# Side-chain choices for a minibinder against a TfoX N-terminal domain-containing protein

Target sequence: MTPEQGALVDRLRALLADEPAVREVAMFGGRSFMVSEKIAVSALKSGSLLVRIDADRHDELVGRPGARQAEMGAGRTMGPGWIDVAATAIGDDAGLSAWVDAALEHNRAVTGTRG

Starting binder sequence: DRMQKREVIRNGIPYVIFIDDEEAYVQRVGKPISGHLSAKHYPIVKMTDEELADLAIKEYGLDQ

Predicted complex (target, then binder):
């Protein structure tokens, strides 16, 4: 785990401390946080955040500073609802928390879990 | 809204598959490593448990 990735993992653990049914797995070359057995966010090797959000909000959210369409290796896109957020855009906790909240909102909607 | 849970053993290694119409996660039992397979890229609903596991193992190195 790179130092940048490790720092983000620690911040995500703190933000998700009160979420039931959270577990961590290695996925996407990073550390993924599974909430109710679906990925919500991942801390990537570069220090960026992979965020899974409501696909209907993709065009809105991908336009935010530091956000871009998430891709899998070999240039393969992950499609609407998957956003990569640059480390520089999540340096403060308010910015990171806003992205995590968006991911949890989508996760609850698709898993039927109430927070 | 609930993923189905399936179990499979490949080359002596146990895996758990969590799957719905949209995606599959293949997790190695006993290690915190998983692979993700999207229905956007693979015909996951038509694949057997063994096919899903083998694809994820290859794509993500789950048996390493």
């Amino acid at each position: 785990m790179t130092p940048e990735q490790g720092a983000l993992v620690d911040r995500l653990r703190a933000l998700l401390a009160d979420e039931p049914a959270v577990r961590e797995v290695a996925m996407f070359g990073g550390r993924s946080f599974m909430v109710s057995e679906k990925i919500a966010v991942s801390a990537l090797k570069s220090g960026s955040l992979l965020v899974r959000i409501d696909a209907d909000r993709h065009d809105e959210l991908v336009g935010r500073p530091g956000a871009r369409q998430a891709e899998m290796g070999a240039g393969r896109t992950m499609g609407p609802g998957w956003i990569d957020v640059a480390a520089t855009a999540i340096g403060d906790d308010a910015g990171l928390s806003a992205w995590v909240d968006a991911a949890l909102e989508h996760n609850r909607a698709v898993t039927g879990t109430r927070g | 809204d609930r993923m189905q849970k399936r179990e499979v053993i490949r080359n002596g290694i146990p895996y758990v598959i969590f799957i719905d119409d949209e995606e599959a996660y293949v997790q190695r039992v006993g290690k915190p490593i998983s692979g993700h397979l999207s229905a956007k890229h693979y015909p996951i609903v038509k694949m057997t448990d063994e096919e899903l596991a083998d694809l994820a193992i290859k794509e993500y190195g789950l048996d390493q």

The target is a TfoX N-terminal domain-containing protein from the Terrabacteria group, and the binder is a 64-residue minibinder. The site consists mostly of target strands and loops. It combines basic residues (R23, R31, K38, R52, R76) with nonpolar ones (V25, M27, F28, M34, I39, M72, M78, W82), and the binder faces it with its second, third and fourth strands and nearby loops.

All structures and binding effects here are computed, not measured. Each variant is built on and compared with the current lead, which at first is the starting binder. Mutations always refer to the binder.

## 1. What do E23W and Y42E do together?

Result: Predicted binding is weaker. In the current lead, E23 on the third strand forms salt bridges with target K38 and R52, and loop residue Y42 hydrogen-bonds to target R76. Tryptophan cannot supply the charge at position 23, a plausible cost, but the variant has no reliable pose and neither mutation is tested alone.

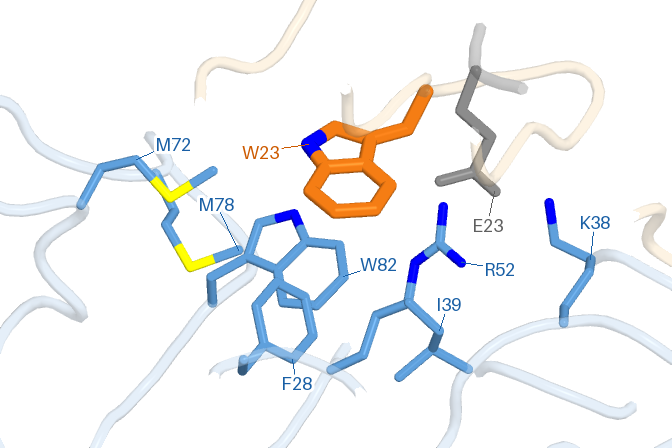
E23W near target K38, R52 and W82, with the old side chain in gray, the new one in orange and target residues in blue. The close-ups each come from a single predicted structure, whose polar contacts are dashed; the description keeps to bonds found in a majority of the models.

## 2. How does E23D fare?

Result: It brings a large predicted loss. Aspartate keeps the negative charge but is one methylene shorter than glutamate. The new contacts are uncertain, though the outcome suggests that pairing with target K38 and R52 takes reach as well as charge.

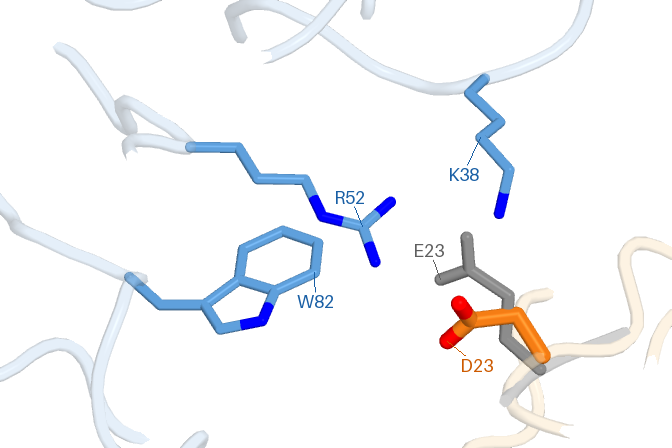
E23D, overlaid on the earlier design's pose, with target K38, R52 and W82.

## 3. What happens with E23W and P32F?

Result: Predicted binding is much weaker. The binder again gives up its glutamate, and also changes loop residue P32, whose backbone hydrogen-bonds to that of target A26. The drop is larger than in variant 1, so the accompanying mutation seems to matter, but the modelled complex is too uncertain to show how.

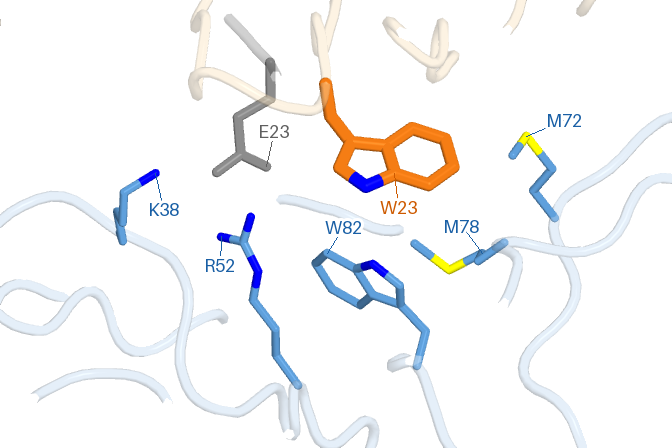
E23W among target K38, R52, M72, M78 and W82.

## 4. What is the effect of Q27R with S34T?

Result: The pair gives a large predicted loss. Binder Q27 hydrogen-bonds to target R23, while binder S34 rests against target V25 and pairs with the backbone of A26. Arginine may repel target R23, and branched threonine may fit differently, but no dependable pose is available to check either idea.

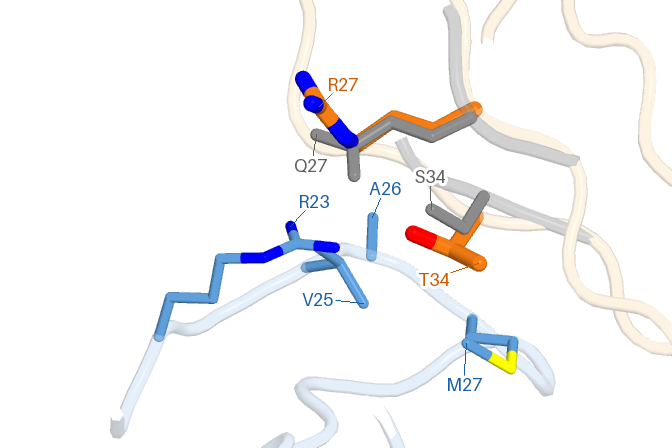
S34T and Q27R, overlaid on the earlier design's pose, with target R23, V25 and A26.

## 5. What comes of E23I and Y25L?

Result: Predicted binding falls sharply. Binder Y25 lies against target M27, M34, K38 and I39, and hydrogen-bonds to R52 and the I39 backbone. The variant cannot be placed with confidence, but its aliphatic side chains can reproduce neither those hydrogen bonds nor the salt bridges of binder E23.

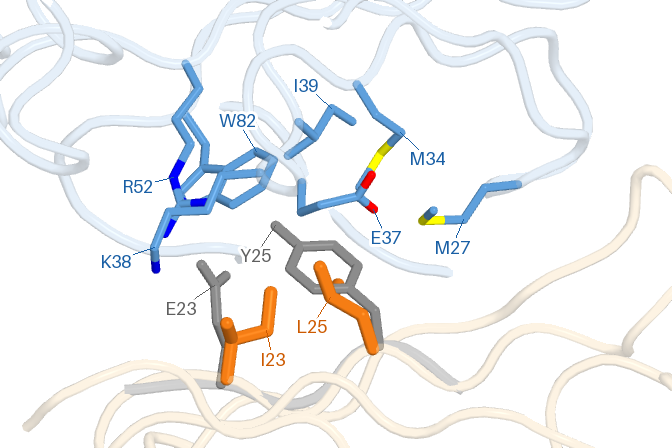
Y25L and E23I, overlaid on the earlier design's pose, with target M34, K38, I39 and R52.

## 6. How do Y25M and P32Y change things?

Result: There is a predicted loss. Methionine could suit the nonpolar surroundings of binder Y25, yet it lacks the ring and the hydroxyl. With the binding geometry unresolved, its effect cannot be separated from that of the loop mutation beside target A26.

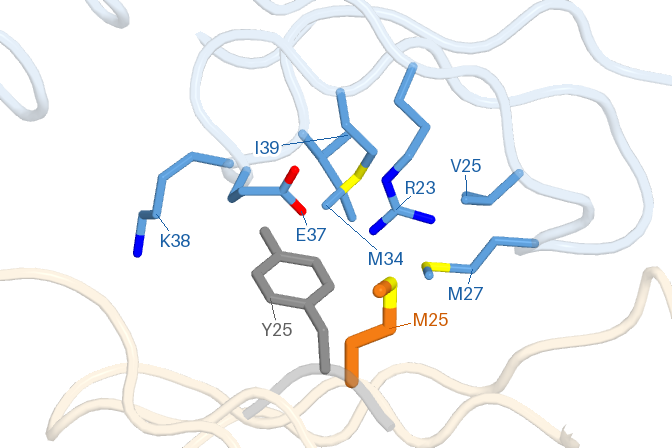
Y25M near target M27, M34, K38 and I39.

## 7. What does P32D do?

Result: It yields a large predicted gain, and this variant becomes the current lead. Proline offers only a backbone hydrogen bond to target A26. Aspartate hydrogen-bonds to the A26 backbone, sits against target V25 and A26, and forms a salt bridge with target R31, although binder S34 loses its contact with V25. The new charge pair is a likely source of the gain.

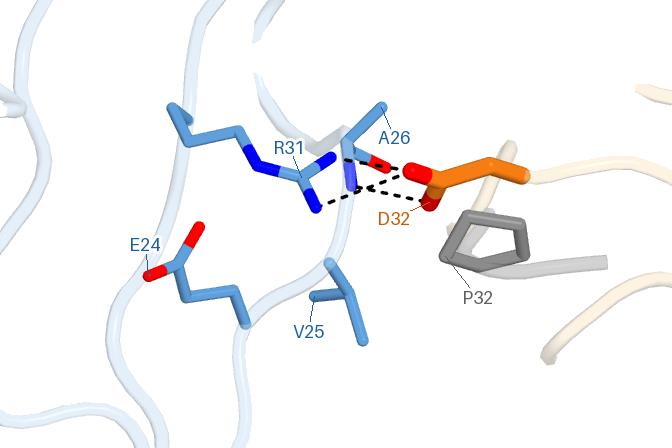
P32D with target E24, V25, A26 and R31.

## 8. How does Y25W fare?

Result: Predicted binding is much weaker. Tryptophan is aromatic, but it is bulkier than tyrosine and has no hydroxyl to offer target R52 or the I39 backbone. No trustworthy pose emerges, so a mismatch in shape or hydrogen bonding remains an inference.

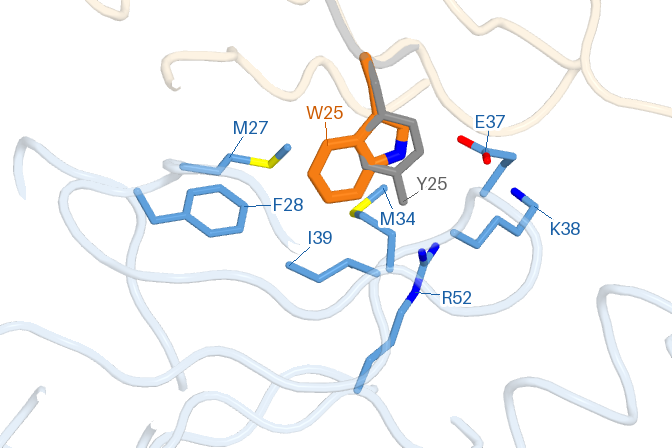
Y25W, overlaid on the earlier design's pose, with target M27, M34, I39 and R52.

## 9. What happens with D20F and G35D?

Result: A large predicted loss follows. Binder D20, on the second strand, forms a salt bridge with target K38, and binder G35, on the fourth, only grazes target M27. The mutations remove an acid from beside a lysine and add one near a nonpolar side chain. Either could hurt, and the variant's placement is too doubtful to say which.

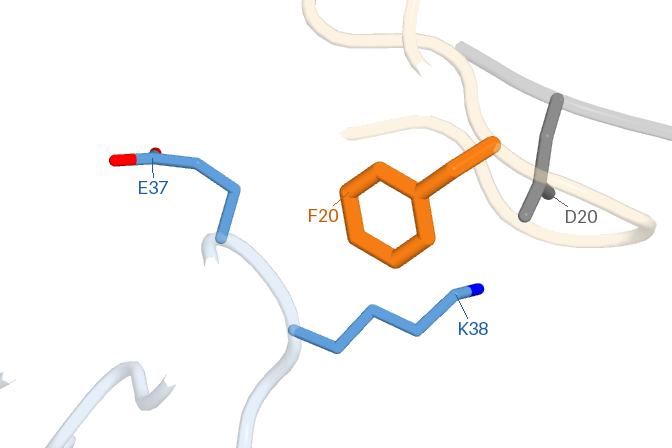
D20F, overlaid on the earlier design's pose, with target E37 and K38.

## 10. What comes of H36F and S38P?

Result: Predicted binding is stronger, and both mutations join P32D in the current lead. On the binder's fourth strand, H36 touches target F28 and W82, whereas phenylalanine also reaches M27, I39, M72 and M78. Binder P38 meets target M72, where serine has no lasting contact.

Elsewhere, binder K40 settles against target M78 and G79, binder S34 regains target V25, and binder D32 stops packing against target A26. Fuller coverage of the nonpolar patch probably explains the gain, though neither mutation can be credited alone.

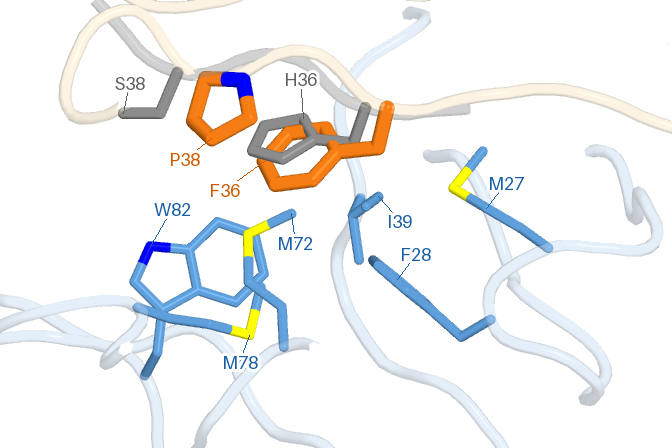
H36F and S38P with target M27, F28, I39, M72, M78 and W82.

## 11. What is the effect of D1S with Q27Y?

Result: The pair gives a predicted gain and is carried into the current lead. Binder D1 has no stable partner, while S1 makes a backbone hydrogen bond with V110 in a target helix. Binder Y27 keeps the hydrogen bond to target R23 and adds packing against R23 and V25.

Binder S34 trades its contact with target V25 for another hydrogen bond to the A26 backbone, and binder F36 loses target M72. Either mutation, or both, may be responsible for the gain.

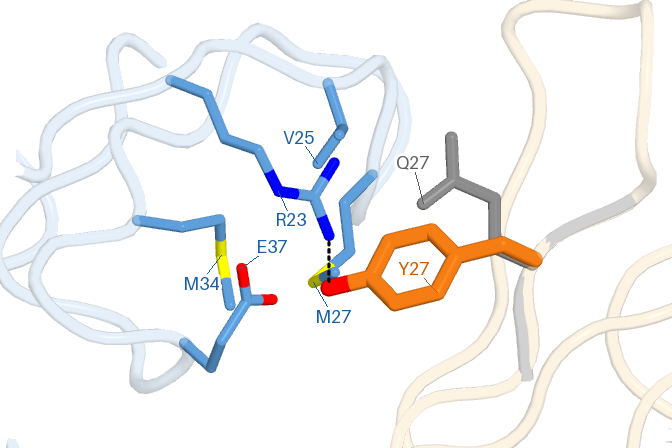
Q27Y near target R23, V25 and M34.

## 12. What do Y25F and Y27K do together?

Result: Predicted binding drops steeply. Binder F25 lies against target V25, M27 and M34, but loses tyrosine's hydrogen bonds and its packing with K38 and I39. Binder K27 merely brushes target R23, and binder S34, F36 and H41 also shed contacts. The missing hydroxyl at position 25 and the positive charge at 27 are both plausible causes.

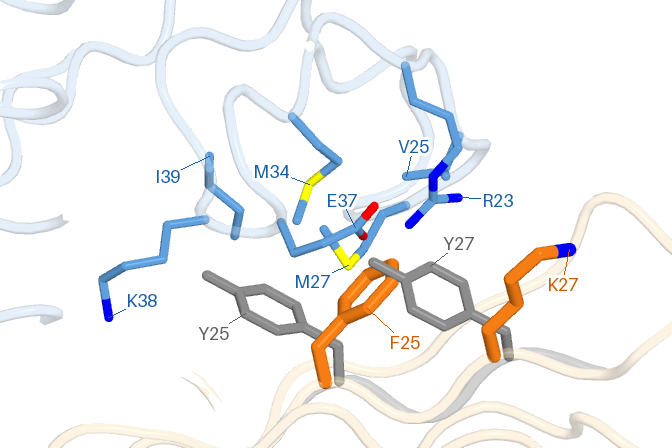
Y25F and Y27K with target R23, V25, M27, M34 and I39.

## 13. How do Y27R and Y42H change things?

Result: They produce a predicted loss. In place of tyrosine's hydrogen bond and packing, binder R27 puts a positive charge close to target R23. Binder H42 hardly reaches target R76, so that hydrogen bond goes too. Repulsion at position 27 would fit variants 4 and 12 as well, although each also carries a second mutation.

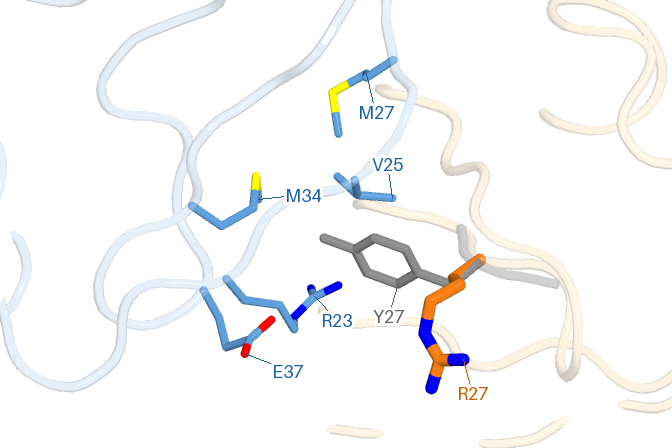
Y27R near target R23, V25 and E37.

## 14. What happens with E23L and Y25N?

Result: Predicted binding is far weaker. Leucine cannot form salt bridges with target K38 and R52, and asparagine, though polar, is probably too short to stand in for tyrosine against target M27, M34 and I39. This reading rests on the old contacts, since the new ones cannot be assigned reliably.

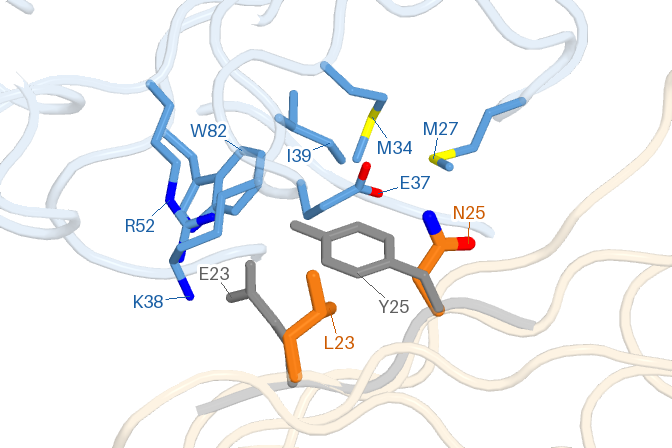
Y25N and E23L, overlaid on the earlier design's pose, with target M27, K38, I39 and R52.

## 15. How do Y25F and F36D fare?

Result: The predicted loss is large. Binder position 25 again lacks its hydroxyl, and a small charged group replaces the ring that covers target M27, F28, I39, M78 and W82. Burying a carboxylate there should be costly, but no convincing pose shows what happens.

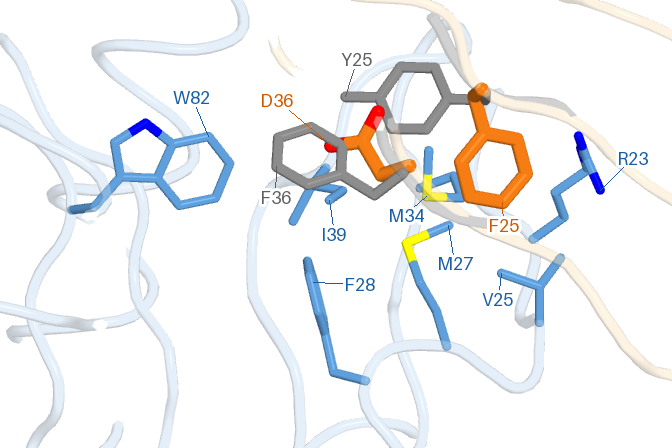
Y25F and F36D, overlaid on the earlier design's pose, with target M27, F28, I39 and W82.

## 16. What comes of E23F and F36V?

Result: Predicted binding weakens greatly. Binder F23 contacts target F28 and W82 instead of pairing with K38 and R52, while the smaller binder V36 reaches only target M27 and F28. Binder Y25 also loses its contact with target K38 and its hydrogen bond to the I39 backbone. The new aromatic packing apparently cannot make up for these losses.

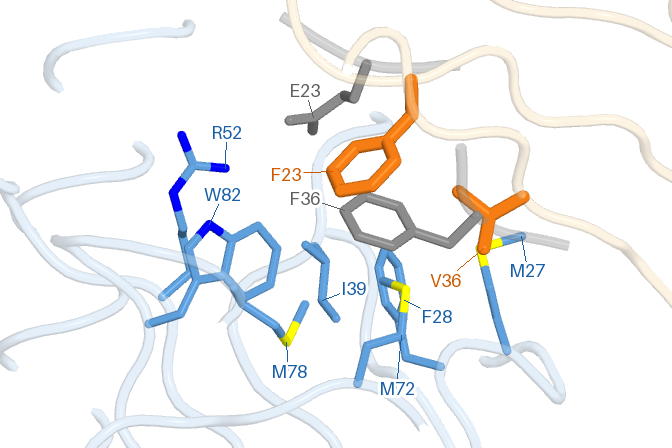
F36V and E23F with target M27, F28, R52 and W82.

## 17. What do S1Y and Y27S do together?

Result: Predicted binding is weaker. Binder Y1 only skims target V110 and T111, without the backbone hydrogen bond. Binder S27 makes no persistent contact, probably because it is too short to reach target R23 and V25. Both positions changed in variant 11 are altered again, so their separate contributions stay unknown.

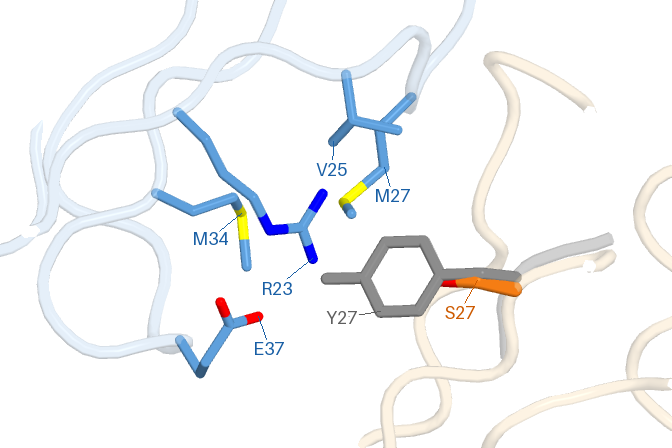
Y27S near target R23, V25 and M34.

## 18. What is the effect of D20I with F36Y?

Result: The outcome is a large predicted loss. Binder I20 touches target E37 and K38 but forms no salt bridge. Binder D21 takes up pairing with target K38, while binder E22 loses its bridges to K38 and R52. Binder Y36 keeps target F28, M78 and W82 but loses M27 and I39. A disturbed acidic cluster, a hydroxyl in a nonpolar patch, or both may be to blame.

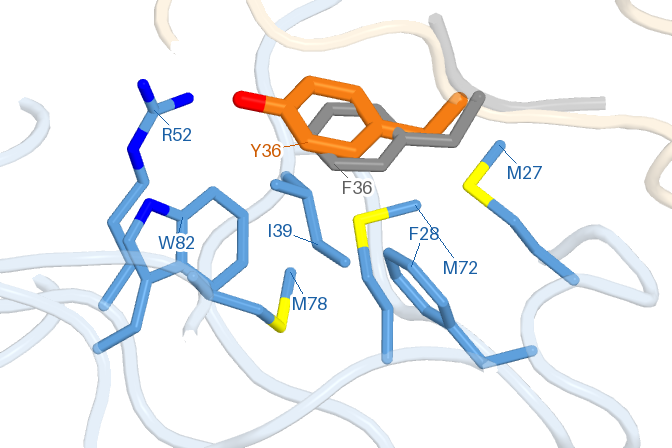
F36Y among target M27, F28, I39, M78 and W82.

## Which design ranks highest?

Variant 11 is the best overall, carrying D1S, Q27Y, P32D, H36F and S38P. Its predicted binding is much stronger than that of the starting binder, and its interface is modelled with confidence.

Final binder sequence: SRMQKREVIRNGIPYVIFIDDEEAYVYRVGKDISGFLPAKHYPIVKMTDEELADLAIKEYGLDQ

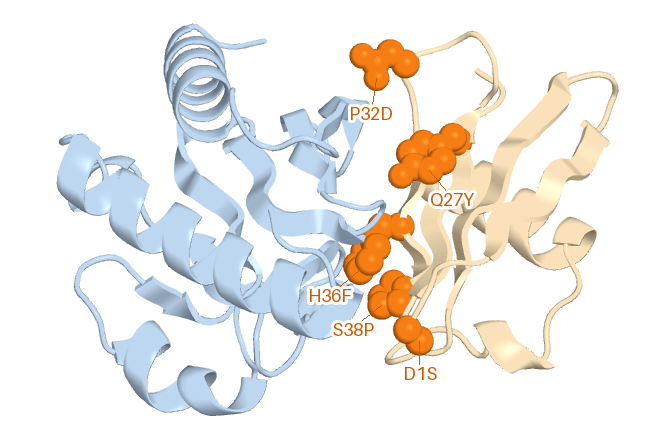
The whole final complex, with the target in pale blue, the binder in pale orange and the side chains that differ from the start as orange spheres.

## What does this target want from a binder?

The predictions favor acids facing the target's basic residues: binder D20, E22 and E23 around target K38 and R52, and binder D32 beside target R31. Single mutations support aspartate at 32 and the full length of glutamate at 23. They also support tyrosine over tryptophan at binder position 25, where ring packing combines with hydrogen bonds to target I39 and R52. Every variant that replaces this tyrosine shows a predicted loss.

On the less direct evidence of paired mutations, the predictions favor phenylalanine at binder position 36, against the nonpolar patch around target F28 and W82, and tyrosine at 27, against target R23 and V25. Binder P38 and S1 accompany these gains, and binder Y42 keeps a hydrogen bond to target R76.

The changes to avoid, by these predictions, are removing the acid at binder position 20, shortening or removing it at 23, replacing Y25, placing a positive charge at 27, and putting a smaller or more polar side chain at 36.